The target was a GyrI-like domain-containing protein from Bacillota, possibly a single domain of it: MEIIEKDGFKVVGIQVVADWQGLHKEMPDTWKVFKQRVHEINHRVRDKMMDISLQYEAELYTQIICVEVEADNEVPEGMVTCLIPKQKYIHYYHEGSLQEIAQSFSKMYRWADEHKYKTDQFKIDYGYVQNGSEEGHDLYVRAK

The starting binder was this nanobody, numbered sequentially along its chain: EVQLVESGGGLVQAGGSLRLSCVASGIKLGDHPVAWYRQPPGNERDWVATIVGIFTEYADSVKGRFTVSRDNAKNTLYLQMNSLEPEDTATYYCWDEFRQIWGQGTLVTVSS

In silico complex, binder last:
């Protein structure tokens, strides 16, 4: 676990806003659609994709399945763009299965509490590839 | 209003067992990460156990004696505590990691 600061960056992707049950229904299909459509996004900085937990408010979750882009990118129909500001994170490299990623985030929050860092619900799960052959994921939890 | 309410604490002799409950209201626990912590008298709060989806983890001091579980139909987190020792005396709290909210705590006293 380490504290890092990342510069601001821009993403383009498919946003999902849903309650808990709606997320479980929508996210798998959204990933399928995004992987089919990622080629429509011009000026991608990297091909690896990510899932960002942008917000939780009033029992609604806002997720974006996305890829990093350069500035001034044209946004495909049905996708949105978001600017992620320069800010601090707890970083952890996850080498386990996808089913274990939630457990890794839990360890990151526990580490933060033990070390007296303030965190919130903003987090990044980075490292998805088209064929699912990724070796690991870079996980980030916003630190304040 | 979002609340976590712990119950099931009390006085128990060493070697005994207790089951703690944490009932959530105003939110659904679901598969979200939730945990038990405890605060011994005059000490800092210590992590006890976490449940995340189907995965559980335990502090070394409680492995094999405590079991965390979740009943989503009742929106309740449980901590089954067996083979209790006087060192387990503490106020026990449940914690919703995602929402970063604490319960009010339930006191467990283990007498020798």
């Amino acid at each position: 676990m380490e504290i890092i600061e990342k510069d601001g960056f821009k993403v383009v992707g498919i946003q999902v806003v849903a309650d808990w049950q709606g997320l479980h229904k929508e996210m798998p299909d959204t990933w399928k659609v995004f992987k089919q459509r990622v080629h429509e996004i011009n000026h991608r900085v990297r091909d690896k994709m990510m899932d960002i937990s942008l917000q939780y408010e009033a029992e609604l979750y806002t997720q974006i399945i996305c890829v990093e882009v350069e500035a001034d990118n044209e946004v495909p129909e049905g996708m949105v763009t978001c600017l992620i500001p320069k800010q601090k994170y707890i970083h952890y490299y996850h080498e386990g299965s996808l089913q274990e990623i939630a457990q890794s985030f839990s360890k990151m929050y526990r580490w933060a509490d033990e070390h007296k860092y303030k965190t919130d619900q903003f987090k990044i799960d980075y490292g998805y590839v088209q064929n699912g052959s990724e070796e690991g994921h870079d996980l980030y939890v916003r630190a304040k | 209003e979002v609340q976590l309410v712990e119950s099931g604490g009390g006085l128990v002799q060493a070697g005994g067992s207790l089951r703690l409950s944490c009932v959530a209201s105003g939110i659904k626990l679901g598969d979200h990460p939730v945990a038990w912590y405890r605060q011994p008298p005059g000490n800092e709060r210590d992590w006890v156990a976490t449940i995340v989806g189907i995965f559980t983890e335990y502090a070394d001091s409680v492995k094999g004696r405590f079991t965390v579980s979740r009943d989503n139909a009742k929106n309740t987190l449980y901590l089954q505590m067996n083979s209790l020792e006087p060192e387990d005396t503490a106020t026990y709290y449940c914690w919703d990691e995602f929402r970063q909210i604490w319960g009010q705590g339930t006191l467990v006293t283990v007498s020798s």

Every structure and outcome here was predicted by computation, and none was measured.

The first variant made two mutations in the binder's CDR1, D31->V and P33->F, and introducing them was predicted to lower binding. D31 had rested against the target's W20, while P33 had just grazed the target's S106. The variant could not be placed reliably, so its new contacts were unknown. Losing the acid or forcing in a bulky ring could each have been responsible. The starting design remained the current lead.

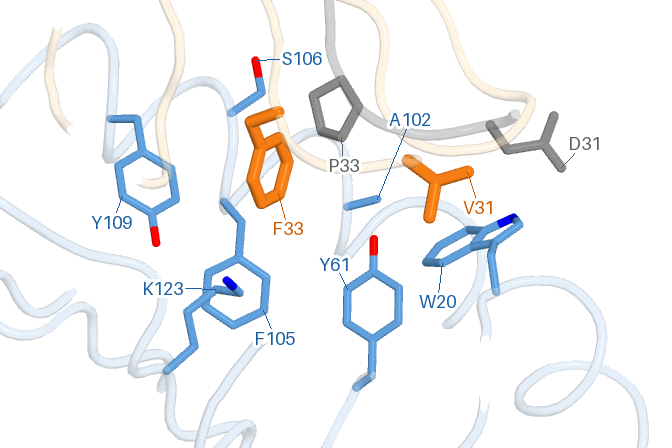
Binder mutations D31->V and P33->F, with old side chains in gray, new ones in orange, and target residues including W20, Y61 and S106 in blue. These views use one predicted model apiece and draw its polar contacts as dashes; the discussion ignores those that don't recur across predictions.

With G30->A in CDR1 and E97->R in CDR3, the binder was expected to hold the target more loosely. G30 had only brushed the target's W20, but E97 had hydrogen-bonded to S106 and lain against S106 and Y109 on a target helix. No dependable complex emerged. A longer, positive arginine plausibly could not replace that hydrogen-bond acceptor, although the alanine may have contributed.

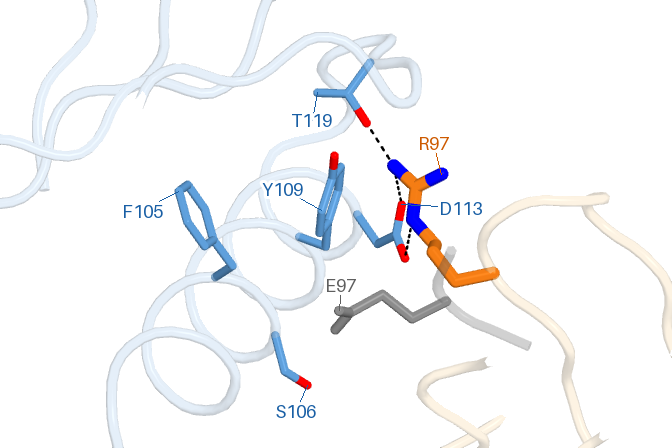
The binder's E97->R beside target residues F105, S106 and Y109.

Compared with the current lead, the binder carrying E97->W and R99->V, both in CDR3, showed a loss of predicted affinity. Besides the glutamate, this removed an arginine that had hydrogen-bonded to the target's Y56 and formed a salt bridge with its E59. The binding geometry became uncertain, perhaps because two largely hydrophobic side chains now stood where polar interactions had been.

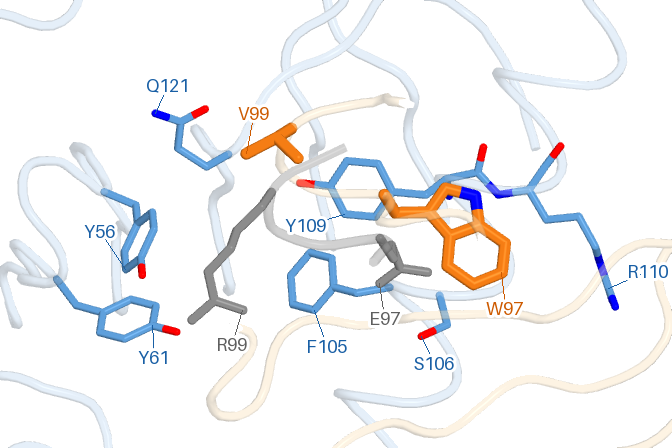
Binder mutations E97->W and R99->V with target residues Y56, S106 and Y109.

Introducing H32->P and V34->M in CDR1 was predicted to raise binding. Proline lay against the target's W20 as histidine had, and position 34 made no lasting target contact as either residue. Elsewhere, the binder's F55 lost touch with the target's E100. These contacts did not explain the gain; proline may have stiffened the loop, or methionine may have supported it from within. Both mutations passed into the current lead.

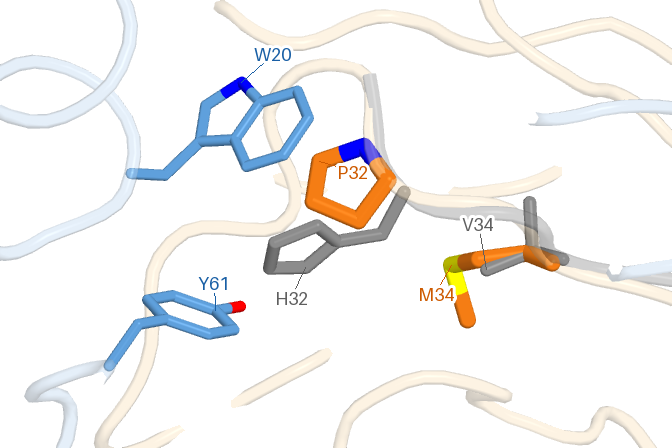
Binder mutations H32->P and V34->M with target residues W20 and Y61.

Once P32->L in CDR1 and F55->V in CDR2 were made, the modelled binder held the target far more loosely. P32 had touched the target's W20 and F55 its Q103, and the variant found no convincing placement. A more flexible loop, the loss of a broad aromatic surface, or both could have accounted for it.

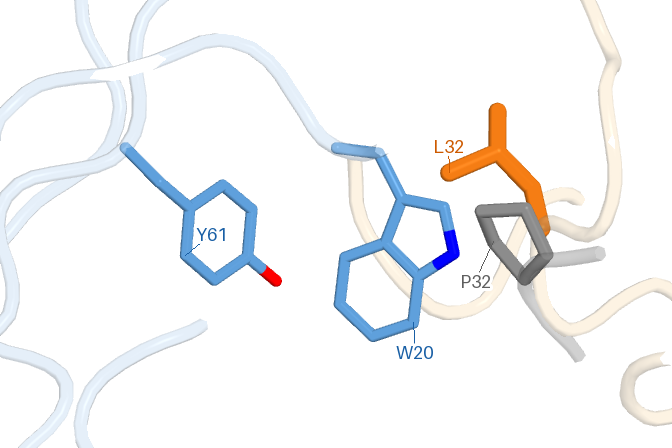
The binder's P32->L near target residues W20 and Y61.

Against the current lead, the variant with P32->H in CDR1 and R99->H in CDR3 showed a large loss of computed affinity. Its contacts could not be assigned. Histidine at 32 had sat against the target's W20 in the starting design, so suspicion fell more on position 99, where a short, mostly neutral histidine would struggle to keep the salt bridge to the target's E59. The pair did not isolate that effect.

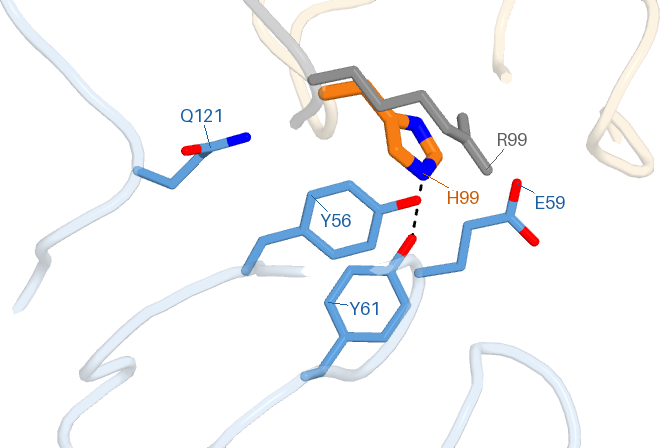
The binder's R99->H among target residues Y56, E59 and Q121.

Introducing K28->T alone in CDR1 was predicted to raise binding greatly. Lysine had made only glancing contact with the target's E59, and threonine made no persistent contact at all. Meanwhile, the binder's R99 gained a backbone hydrogen bond to the target's Q121, and its P32 came off the target's W20. The benefit was probably indirect: removing a long, positive side chain may have let CDR3 settle better. This variant became the current lead.

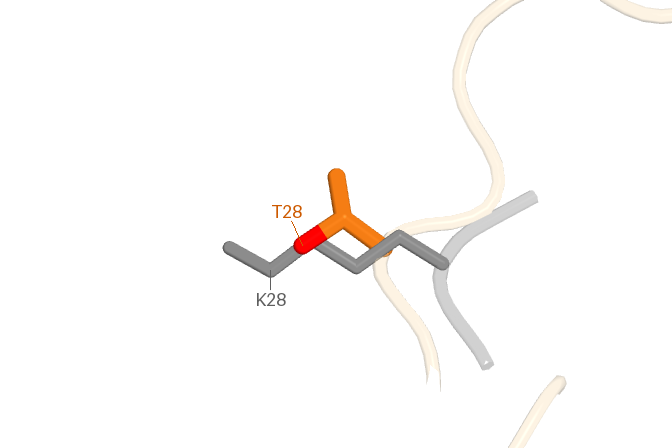
The binder's K28->T, with no target residue near enough to be drawn.

With P33->A in CDR1 and R99->Y in CDR3, the binder was expected to bind much more loosely. P33 had only skimmed the target's S106, whereas R99 had engaged the target's Y56, E59 and Q121. There was no trustworthy complex to inspect. Tyrosine's lack of a positive charge was one likely cause, and the loss of proline's rigidity another.

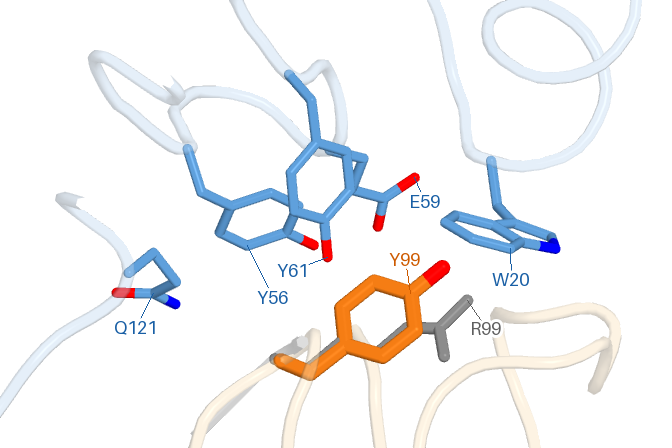
The binder's R99->Y with target residues Y56, E59, Y61 and Q121.

Relative to the current lead, the binder carrying F98->Y and Q100->H in CDR3 showed a gain in predicted affinity. Tyrosine kept phenylalanine's place against the target's W20 and Y61. Histidine retained glutamine's contacts with the target's D120 and Q121, and added contact with its Y109 and hydrogen bonds to T119 and the D120 backbone. A ring that can both pack and hydrogen-bond seemed suited to that spot, though the pair could not show which mutation mattered. Both were carried forward.

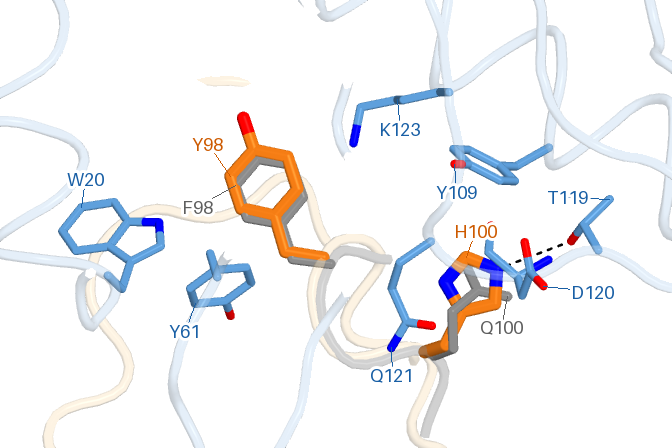
Binder mutations F98->Y and Q100->H with target residues W20, Y61, Y109, T119 and D120.

Introducing the reversal Y98->F, with H100 left in place, was predicted to lower binding sharply. Phenylalanine kept the target's Y61 and made a backbone hydrogen bond to its Q121, but lost its W20, and the binder's R99 lost its own backbone bond to Q121. New contacts from the binder's F55 and E57 to the target's E100 and K107 did not compensate. So the tyrosine hydroxyl mattered in this background, perhaps by positioning the ring, since no hydrogen bond from it was seen. Y98 stayed.

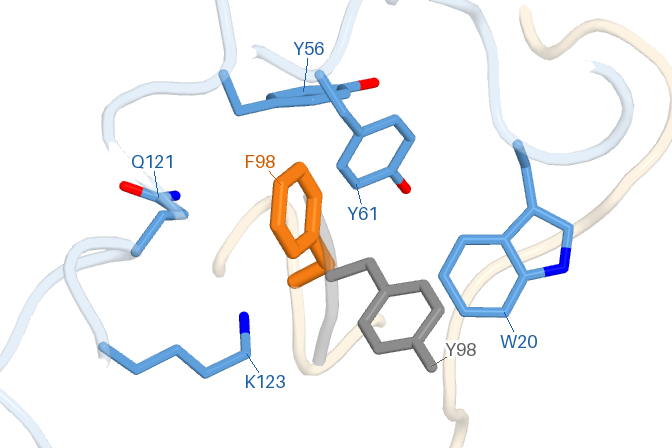
The binder's Y98->F among target residues W20, Y61 and Q121.

Once V52->N and E57->Y were made in CDR2, the computed binding was far looser. V52 had nestled against the target's A102 and Q103, and E57 had formed a salt bridge with its R110. The variant had no well-defined position. It had traded a small hydrophobic group for a polar one and given up a charge pair, and either could have weakened the hold on this helix.

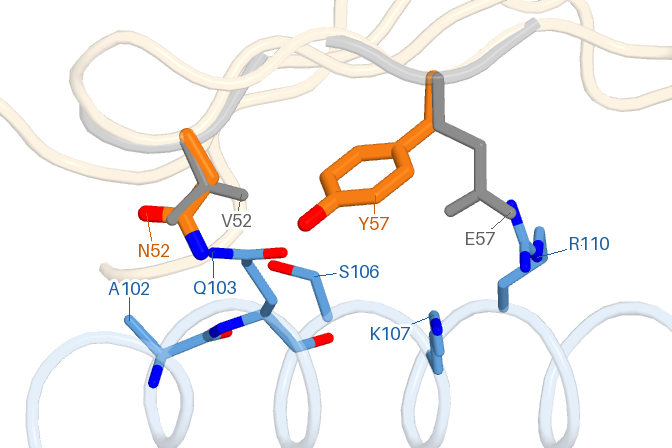
Binder mutations V52->N and E57->Y, laid onto the earlier design's pose, with target residues A102, Q103 and R110.

In comparison with the current lead, the variant with E97->Q and Y98->K in CDR3 showed a steep loss of predicted affinity. E97 had met the target's S106 and Y109, and Y98 its W20 and Y61; where the replacements sat was unclear. Glutamine can still hydrogen-bond, so putting lysine in an aromatic patch looked the harsher change, but the lost negative charge could also have counted.

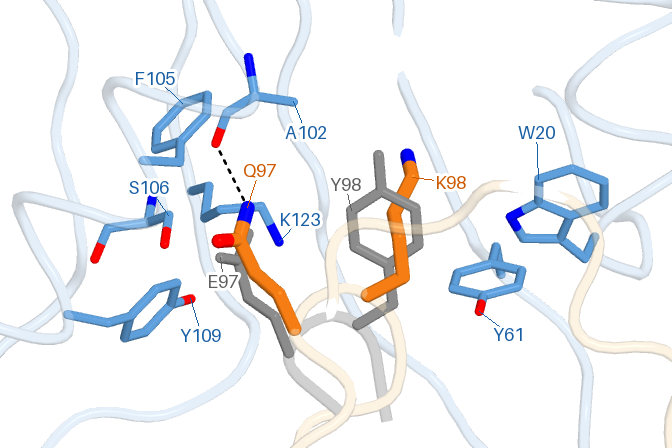
Binder mutations E97->Q and Y98->K with target residues W20, Y61, S106 and Y109.

Introducing D31->G in CDR1 was expected to lower binding substantially. Aspartate had leaned on the target's W20, which glycine scarcely reached, and the backbone bond from the binder's R99 to the target's Q121 disappeared. Removing the side chain probably cost packing surface, and glycine's flexibility may have unsettled the neighbouring loop too.

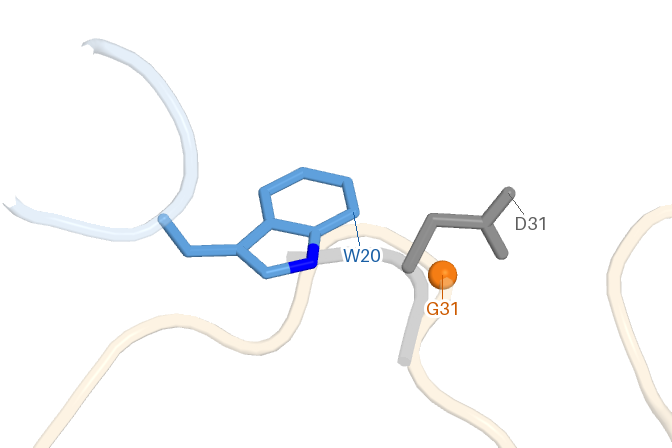
The binder's D31->G beside the target's W20.

With R99->Y made on its own in CDR3, the modelled binder held the target far more loosely. Tyrosine preserved contact with the target's Y56 and the backbone bond to its Q121, but lost the packing and salt bridge with its E59. The binder's H100 gained contact with the target's T119, while E97 lost its packing against the target's S106. This single mutation pointed to arginine's charge and reach as things an aromatic ring could not supply.

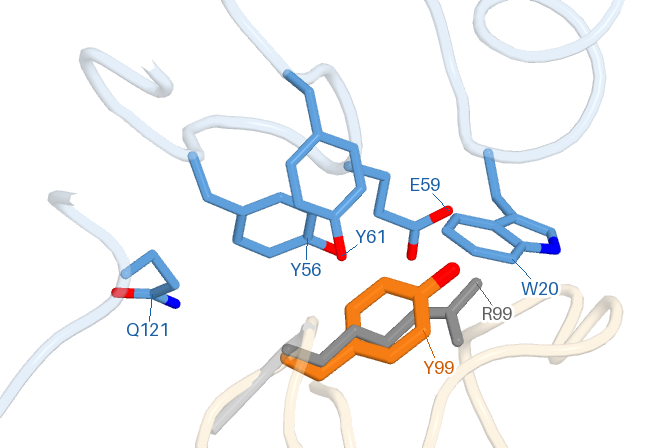
The binder's R99->Y near target residues Y56, E59 and Q121.

Compared with the current lead, the binder carrying I27->L in CDR1 and I54->E in CDR2 showed a gain in computed affinity. Leucine touched the target's E59 more lightly than isoleucine had, and position 54 had no stable target contact before or after. The contacts offered no explanation, and neither mutation could be credited alone. Both joined the current lead.

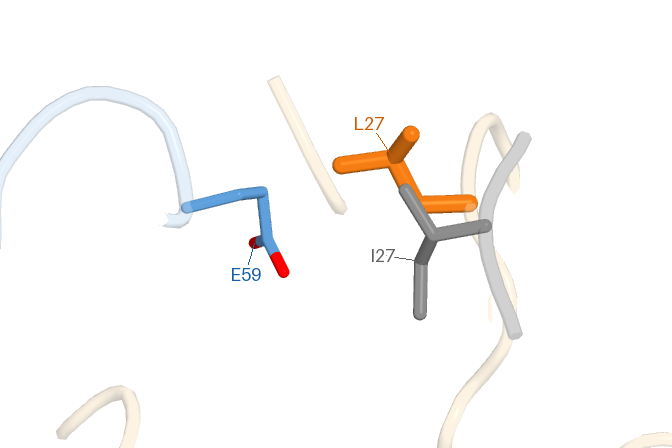
The binder's I27->L beside the target's E59.

Introducing G30->V in CDR1 was predicted to lower binding. Glycine had lightly touched the target's W20, and valine, despite its size, kept no regular contact. A branched side chain may have disfavored a loop shape that glycine allowed, and the mutation was not kept.

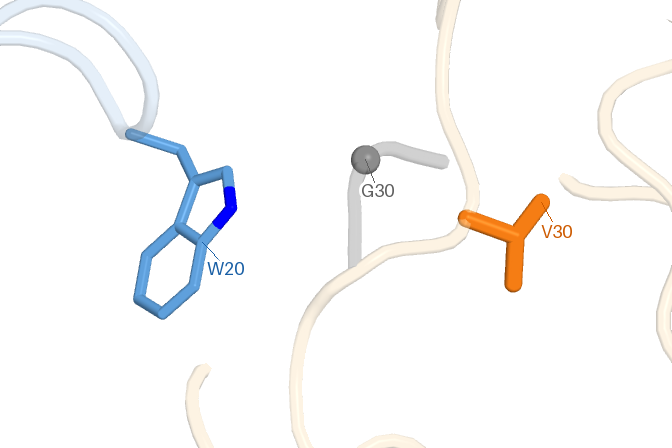
The binder's G30->V near the target's W20.

Once E97->Y was made in CDR3, the binder was expected to bind far more loosely. Glutamate had hydrogen-bonded to the target's S106 and fitted against its Y109, and with tyrosine no reliable arrangement emerged. Together with the paired variants carrying arginine, tryptophan or glutamine here, this suggested a site suited to both glutamate's size and its charge.

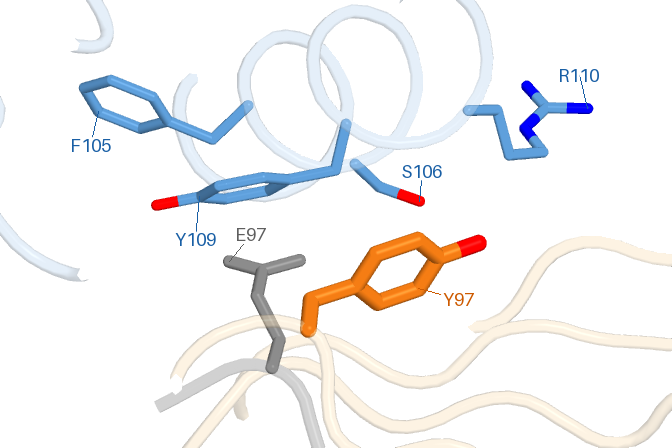
The binder's E97->Y among target residues F105, S106, Y109 and R110.

The best design overall carried I27->L, K28->T, H32->P, V34->M, I54->E, F98->Y and Q100->H. It was predicted to bind far better than the start, through a confidently modelled interface.

Its sequence was: EVQLVESGGGLVQAGGSLRLSCVASGLTLGDPPMAWYRQPPGNERDWVATIVGEFTEYADSVKGRFTVSRDNAKNTLYLQMNSLEPEDTATYYCWDEYRHIWGQGTLVTVSS

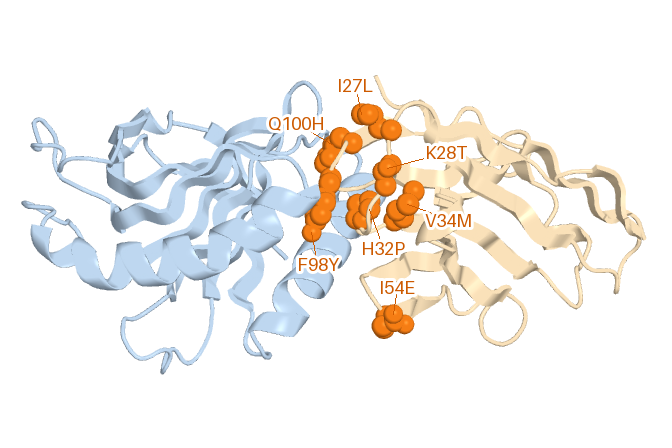
The whole final complex, with the target in pale blue, the binder in pale orange, and side chains that differ from the start as orange spheres.

So what did this target want from a binder? Above all, the predictions favored a particular run of CDR3 side chains. Glutamate at 97 met the target's S106 and Y109, tyrosine at 98 lay against its W20 and Y61, and arginine at 99 paired with its E59 while contacting Y56 and Q121. Histidine at 100 fitted the target's loop from T119 to Q121, although its benefit was never shown alone.

Around that core, the predictions favored aspartate at binder position 31 against the target's W20, glycine at 30, and threonine over lysine at 28. In CDR2, on evidence from paired mutations only, they favored hydrophobic V52 and F55 near the target's Q103, and acidic E57 opposite its R110. The final model also set the binder's Y37 and R45 against the target's D113, E44 against K116, W47 against R110 and W95 against Y109, though no variant tested them.

The changes to avoid, by these predictions, were removing the charges at binder positions 97 and 99, replacing the tyrosine at 98 even with phenylalanine, and stripping the side chain from 31. The predicted gains came from keeping those anchors while refining CDR3 and adjusting residues at the edge of the interface or beyond it.